Researcher: The target is the UPF0102 protein GNP35_08915 from Psychrosphaera, possibly just one domain of it, and the starting design is a 71-residue minibinder.

Target: MCKEKSLSNQSKTNNQTAKQKVGSLKEQQAKDFLIDSGLYFVDQNFNCKLGEVDLIFTNYDKTTFIFVEVRYRKNSAFGGAAQSVTYQKQQKVKKAAIFYLQKRKLDPNIRFDVIAFENNQLNWIQSAFS

Starting design: MSPEEAFREILGDGGEEFLEELEAAGASLEEAREAFAFFRRLLRRVLGRPFSREEVLSLDAFEAELERRFQ

Predicted complex (target, then binder):
Amino acid sequence: MCKEKSLSNQSKTNNQTAKQKVGSLKEQQAKDFLIDSGLYFVDQNFNCKLGEVDLIFTNYDKTTFIFVEVRYRKNSAFGGAAQSVTYQKQQKVKKAAIFYLQKRKLDPNIRFDVIAFENNQLNWIQSAFS
Amino acid sequence: MSPEEAFREILGDGGEEFLEELEAAGASLEEAREAFAFFRRLLRRVLGRPFSREEVLSLDAFEAELERRFQ
């Protein structure tokens, strides 16, 4: 059972609320894109004490779970969105994926993808890290 | 950070969260063992390689702690 499906952030400041709305719009774009690409939506904004996952999808027969990090960069001078996913962030996504699957007693194939927005262009990097 | 350091990070804070959730659910010792065996299998899948000798020892020590807590 997913116990942390609801958003975990409280709106404390107006500036953070505005950034949350921009991030939510990009996340929705990524979700729609992945649905249109033939993936099956499972869950979003899964959080636990160890980490978080933006979007969770499966293939048709649920043999593969795809854990997706959505990245938005204003400045791509730092080598692109997939290269900007730090090792620390990768570990948080992996930890969250382990707990998500363990709670549901699921043992599928696992894939970690990145949807990167650079200059408002969507790039889908499949198997971005392992 | 080395893979060994990343593994310890996962088993450190992640291990504590795992045990707390099992306790909150009222898991029996048998249920906790089964959950850990499944957790261990998922962790290996995410690492994408066999556990090293040091990682196996750490997992065994964690299992001993789990058994102590749920006896």

How does the binder sit?

Modeller: The structures and binding effects here all come from computation, not measurement. The binder's first two helices lie against a target helix running through Tyr87, Lys95, Ile98 and Gln102. Its first helix also reaches target Lys49, while its second extends to the target loop holding Asp107 and Pro108.

Researcher: What happens with Arg41 to Glu? The binder's arginine forms a salt bridge with target Asp107.

Modeller: That is predicted to weaken binding. The variant has no reliable placement on the target, probably because an attraction to the aspartate becomes a repulsion between acids.

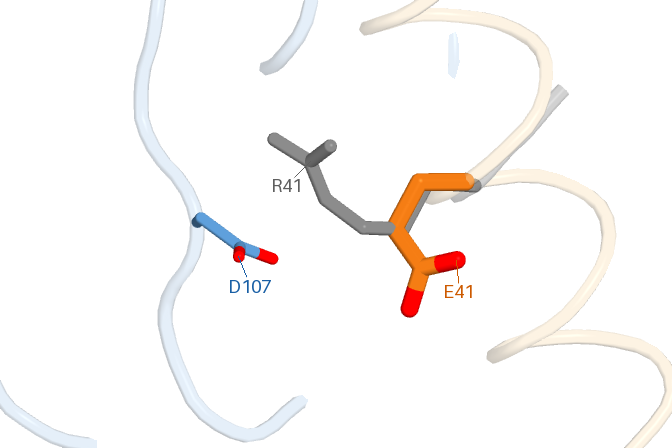
Binder Arg41 to Glu beside target Asp107, with the old side chain gray, the new one orange and target residues blue. Dashes in these pictures mark polar contacts in a single prediction; the discussion ignores those that don't recur across predictions.

Researcher: And Pro3 to Tyr with Arg41 to Phe? The proline grazes target Tyr87, and the arginine has that bridge.

Modeller: The pair underperforms in silico, and its position is uncertain. Phenylalanine cannot form a salt bridge, though the tyrosine could also be responsible.

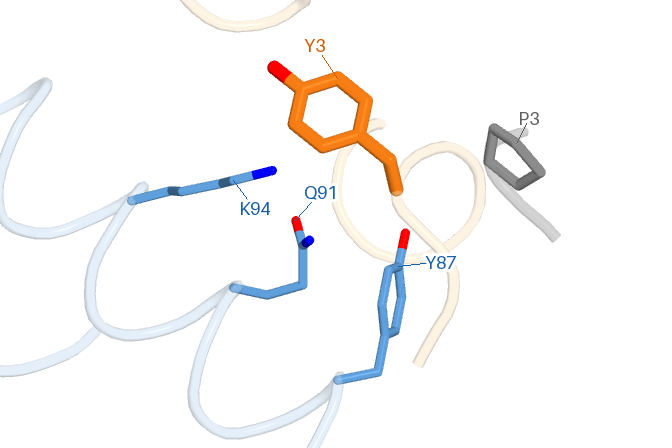
Pro3 to Tyr, overlaid on the earlier pose, near target Tyr87, Gln91 and Lys94.

Researcher: What about Glu9 to Tyr with Ala35 to Leu? They only brush target Lys95 and Gln102, respectively.

Modeller: Predicted affinity decreases, and no dependable arrangement emerges. Losing an acid near a lysine could matter, as could extra bulk near the glutamine.

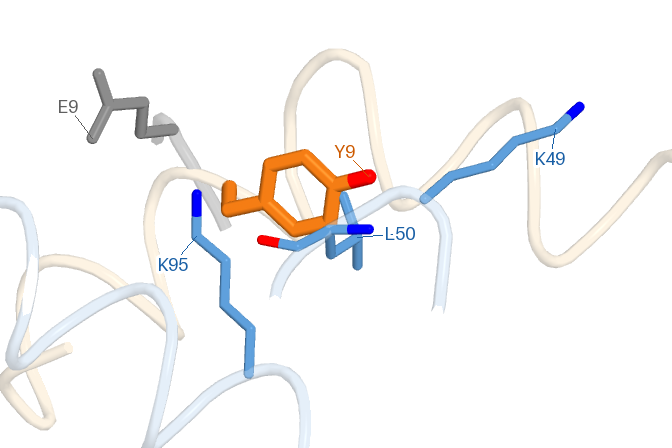
Glu9 to Tyr, overlaid on the earlier pose, near target Lys49, Leu50 and Lys95.

Researcher: Take Phe18 to Leu with Leu42 to Tyr. Both original residues rest against target Gln102, and Leu42 also meets target Leu101.

Modeller: The predicted effect is negative, with the binding geometry unresolved. Tyrosine may be too large for that spot, or leucine may cover less than the ring at 18 does.

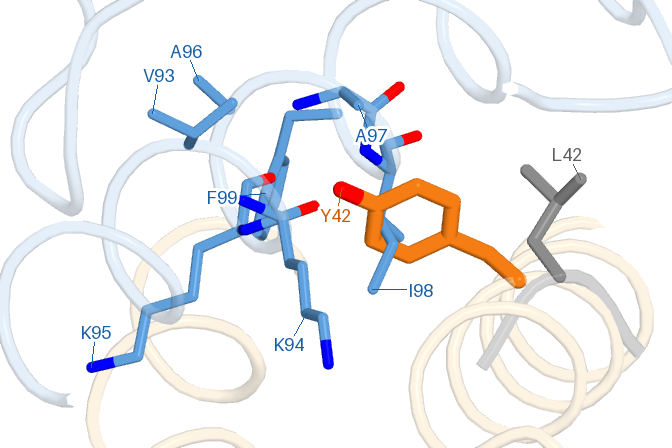
Leu42 to Tyr, overlaid on the earlier pose, beside target Val93 through Phe99.

Researcher: How about Met1 to Lys with Phe38 to Tyr? The binder's methionine touches target Tyr87, and its phenylalanine lies against target Gln102, Lys105, Leu106 and Asp107.

Modeller: Together they are predicted to weaken binding, and the complex is poorly defined. Both add polarity at packing contacts, and the new lysine approaches a lysine-rich surface, but I can't separate their effects.

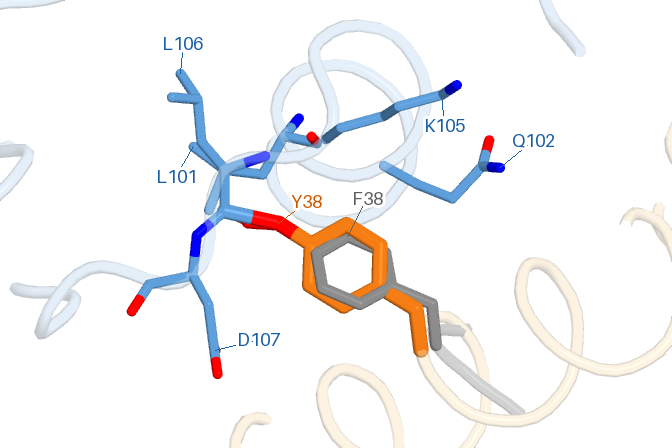
Phe38 to Tyr among target Leu101, Gln102, Lys105, Leu106 and Asp107.

Researcher: And Gly14 to Asp alone? The glycine is just within reach of target Leu50 and Phe99.

Modeller: It underperforms in silico and finds no clear position. Aspartate may crowd those hydrophobic residues and shed water at a cost, despite the target lysines nearby.

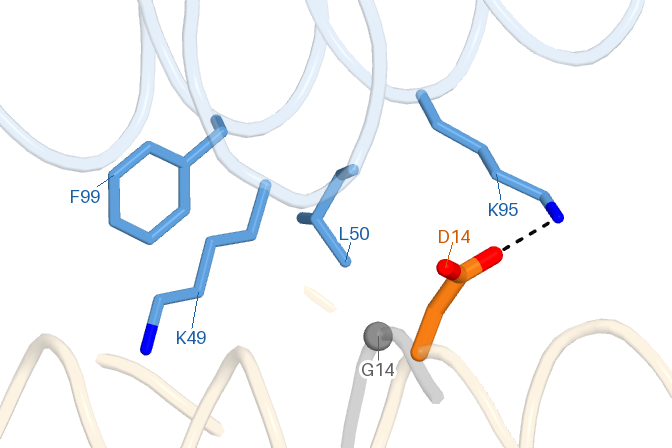
Gly14 to Asp near target Lys49, Leu50, Lys95 and Phe99.

Researcher: What of Leu42 to Ile? The leucine still sits against target Leu101 and Gln102.

Modeller: Predicted affinity increases sharply, so this becomes the template, the design that subsequent replacements build on. Ile42 contacts target Ile98, Leu101 and Asp107. Binder Leu43, Arg45 and Val46 gain packing with target Ile98, Pro108 and Ile110, respectively, while binder Met1 loses its packing with target Tyr87. The isomers differ only in branching, so shape probably lets the second helix seat more closely.

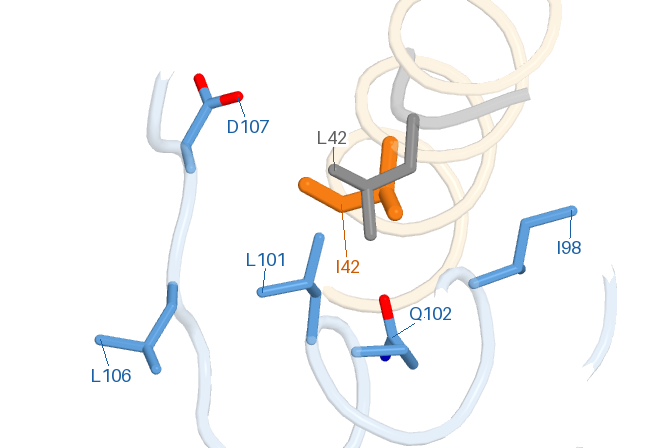
Leu42 to Ile among target Ile98, Leu101, Gln102, Leu106 and Asp107.

Researcher: Then Glu9 to Gln? In this template the glutamate touches target Leu50 and makes a salt bridge with target Lys95.

Modeller: The predicted effect is strongly negative, and the placement becomes unreliable. Glutamine keeps almost the same shape, which points to the lost charge.

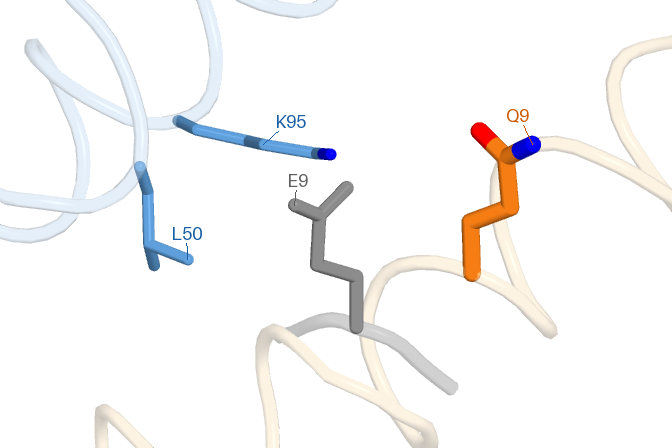
Glu9 to Gln beside target Leu50 and Lys95.

Researcher: What about Glu21 to Met with Ile42 to Val? The glutamate has no consistent partner here, while the isoleucine meets target Ile98, Leu101 and Asp107.

Modeller: This variant underperforms badly in silico, with no settled orientation. Valine is a carbon smaller and may leave a gap, but removing an acid near a basic surface could contribute too.

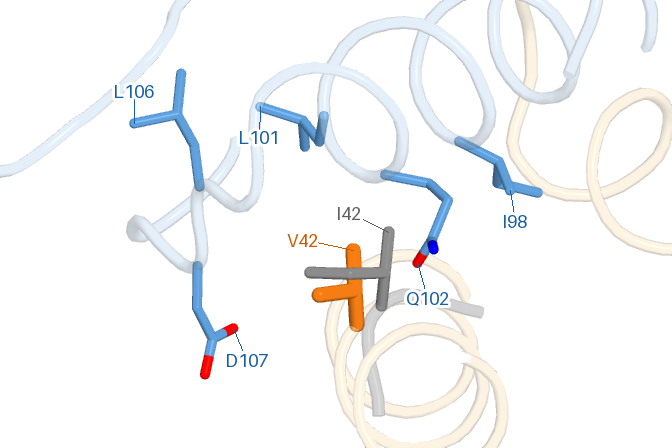
Ile42 to Val, overlaid on the earlier pose, among target Ile98, Leu101, Gln102, Leu106 and Asp107.

Researcher: And Ser2 to Ala with Arg45 to Gln? The serine skims target Tyr87. The arginine lies along target Asp107 and Pro108, with a salt bridge to the former and a hydrogen bond to the latter's backbone.

Modeller: Predicted affinity decreases steeply. Ala2 still skims the tyrosine. Gln45 keeps the backbone bond and touches target Ile110, but the salt bridge is gone and binder Val46 loses its contact with Ile110. The missing positive charge is the likelier cause, though it isn't isolated.

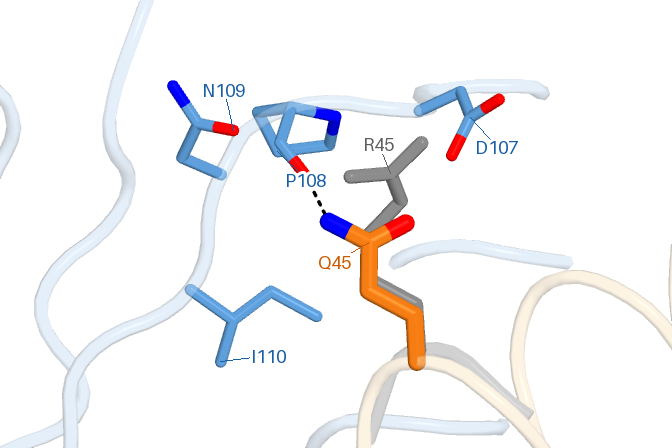
Arg45 to Gln beside target Asp107, Pro108, Asn109 and Ile110.

Researcher: Consider Glu9 to Ile, at the glutamate that meets target Leu50 and Lys95.

Modeller: It is predicted to weaken binding greatly, and the binder's location is doubtful. Hydrophobic contact with the leucine apparently cannot substitute for pairing with the lysine. The tyrosine and glutamine variants fit that reading too.

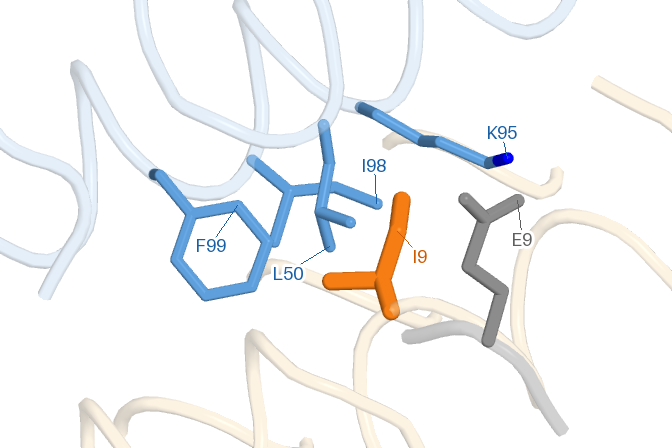
Glu9 to Ile, overlaid on the earlier pose, near target Leu50, Lys95, Ile98 and Phe99.

Researcher: What does Pro3 to Phe do? The proline now rests against target Tyr87.

Modeller: The predicted effect is heavily negative, without a trustworthy complex. A large aromatic ring may not fit, or proline may help start the first helix. Either would agree with the earlier variant carrying tyrosine here.

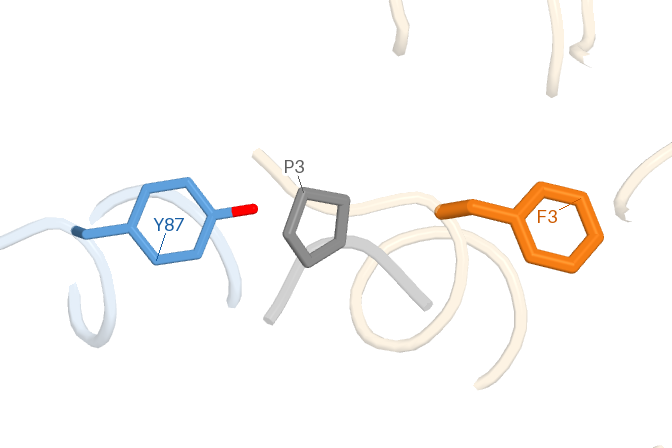
Pro3 to Phe, overlaid on the earlier pose, beside target Tyr87.

Researcher: How about Met1 to Pro with Ala6 to Glu? The methionine has glancing contacts with target Tyr87, Gln88 and Lys95, and the alanine touches target Gln91.

Modeller: The pair outperforms the template by a wide margin in silico and takes its place. Pro1 rests against target Tyr87. Glu6 touches target Gln91 and Lys94, forming a hydrogen bond with the first and a salt bridge with the second. Binder Glu9 gains a hydrogen bond to target Tyr87 and packing with Gln91, and binder Asp13 pairs with target Lys95. Binder Phe39 and Leu43 give up some packing. Better charge matching along the first helix is a plausible reason, though proline may share the credit.

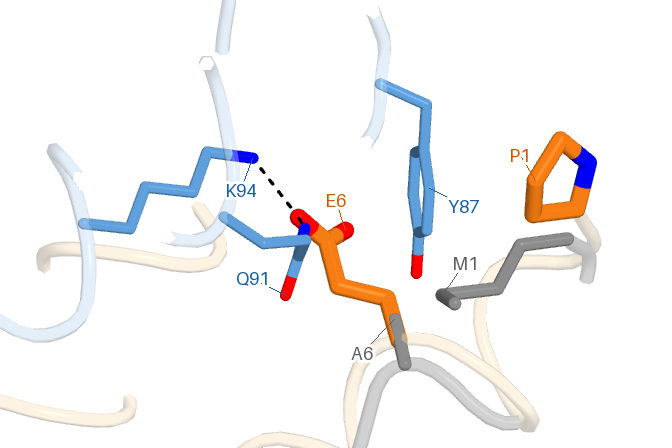
Ala6 to Glu and Met1 to Pro, with the old binder overlaid on the new pose, near target Tyr87, Gln91 and Lys94.

Researcher: And Phe39 to Tyr? Its ring touches target Ile98, and a backbone hydrogen bond links the residue to target Gln102.

Modeller: Predicted affinity decreases drastically, and the arrangement is no longer clear. Only a hydroxyl is added, which suggests a tight, nonpolar space with no partner for it.

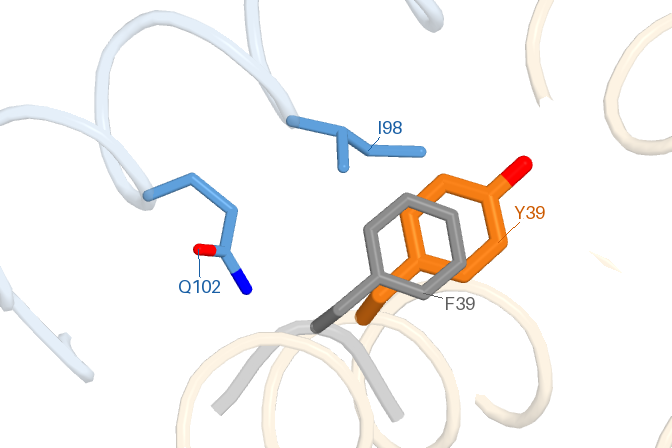
Phe39 to Tyr beside target Ile98 and Gln102.

Researcher: What about Ile10 to Met with Ala35 to Ile? Ile10 lies against target Gln91 and Lys95, and Ala35 has a backbone hydrogen bond with target Gln102.

Modeller: They are predicted to weaken binding substantially, leaving the placement in doubt. Flexible methionine may fit less well, or a branched side chain at 35 may obstruct the glutamine's approach.

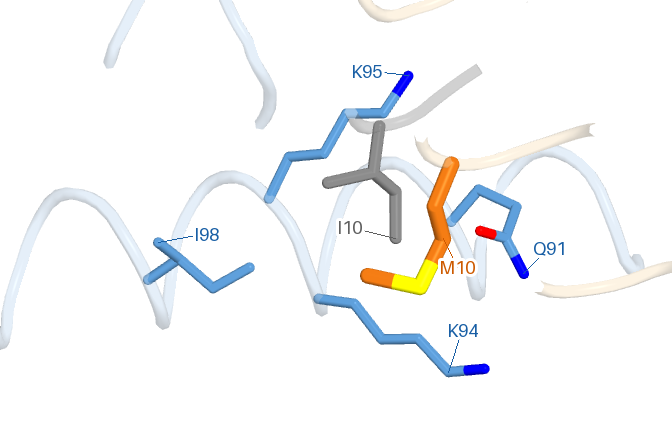
Ile10 to Met among target Gln91, Lys94, Lys95 and Ile98.

Researcher: Take Ala35 to Met with Phe39 to Tyr. Both original residues have backbone bonds with target Gln102, and the ring meets target Ile98.

Modeller: That falls far short of the template in silico, with no convincing position. The tyrosine has a large negative predicted effect by itself, so this says little about methionine.

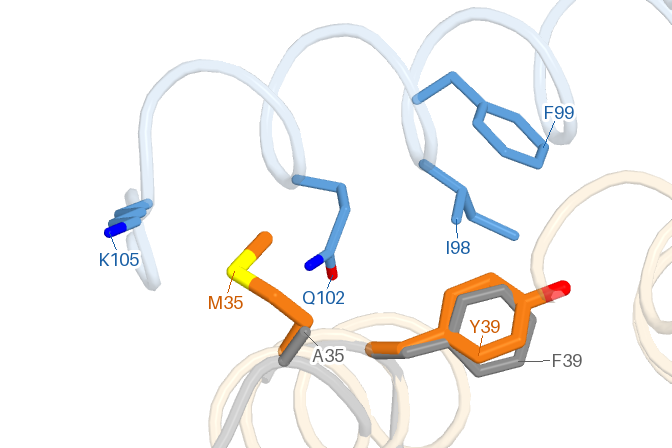
Phe39 to Tyr and Ala35 to Met, overlaid on the earlier pose, near target Ile98, Phe99, Gln102 and Lys105.

Researcher: And Phe38 to Leu with Arg45 to Lys? The phenylalanine touches target Gln102 and Lys105. The arginine lies along target Asp107, Pro108 and Ile110, with a salt bridge to Asp107 and hydrogen bonds to Asn109 and the Pro108 backbone.

Modeller: The predicted effect is positive, and this becomes the template. Leu38 keeps both partners and adds target Asp107. Lys45 retains the salt bridge and Pro108 bond, trading the Asn109 bond for one to the Asp107 backbone. Binder Glu17 gains hydrogen bonds to the backbone of the target's Met1 and Cys2, while binder Glu6 loses packing with target Lys94. Slimmer side chains may suit this loop provided the charge stays, but neither replacement is isolated.

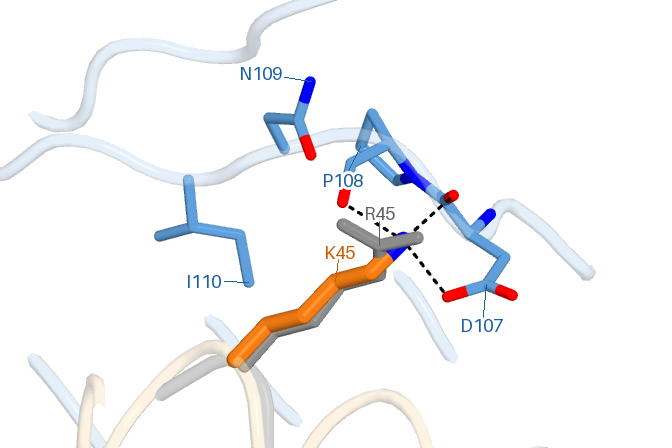
Arg45 to Lys beside target Asp107, Pro108, Asn109 and Ile110.

Researcher: What about Pro1 to Tyr with Ala24 to Ser? The proline rests against target Tyr87, and the alanine brushes the target's Met1.

Modeller: Predicted affinity is essentially unchanged, so the template stays. Tyr1 keeps the Tyr87 contact, and Ser24 has no regular partner. Binder Glu6 regains packing with target Lys94, but Ile10 loses it with target Gln91, and Glu17 loses its bonds to the target's first residues. These shifts may offset each other.

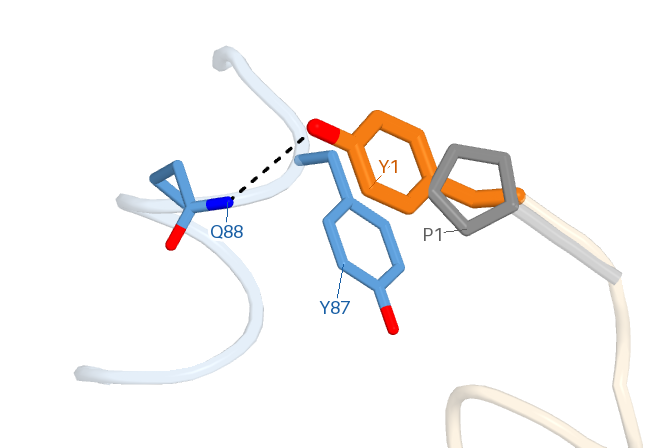
Pro1 to Tyr beside target Tyr87 and Gln88.

Researcher: Which design is best overall?

Modeller: The one carrying Met1 to Pro, Ala6 to Glu, Phe38 to Leu, Leu42 to Ile and Arg45 to Lys. It far outperforms the start in silico, and its interface is predicted with confidence.

Final design: PSPEEEFREILGDGGEEFLEELEAAGASLEEAREAFALFRRILRKVLGRPFSREEVLSLDAFEAELERRFQ

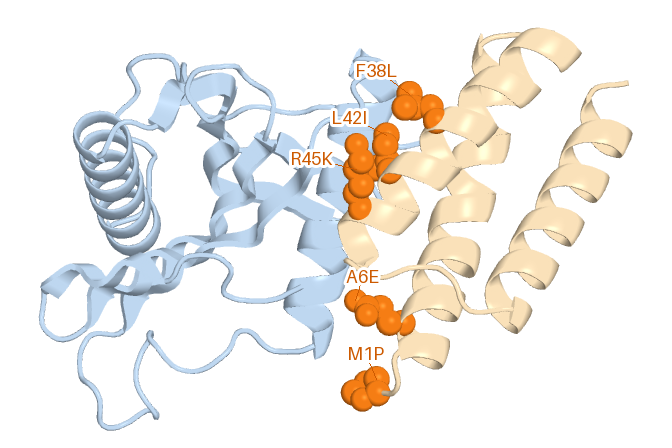
The final complex, with the target pale blue, the binder pale orange and side chains that differ from the start as orange spheres.

Researcher: So what does this target want from a binder?

Modeller: The predictions favor a hydrophobic center flanked by matching charges. In the center, binder Ile42 and Phe39 cover target Ile98, supported by Val46, with Phe18 and Leu38 around target Gln102. Shape seems decisive: isoleucine is preferred to leucine at 42, and phenylalanine to tyrosine at 39.

On the first helix, they favor acids facing the target's lysines: Glu6 toward Lys94, Glu9 and Asp13 toward Lys95, and Glu17 toward Lys49. The evidence is most direct for Glu9. On the second helix, they favor positive residues at 41 and 45 toward target Asp107. Position 1 appears to accept proline or tyrosine against target Tyr87.

They argue against neutralizing position 9, an acid at 41, aspartate in place of Gly14 and an aromatic in place of Pro3. Keeping Ile10 and a small residue at 35 also looks prudent, although those positions change only alongside other replacements.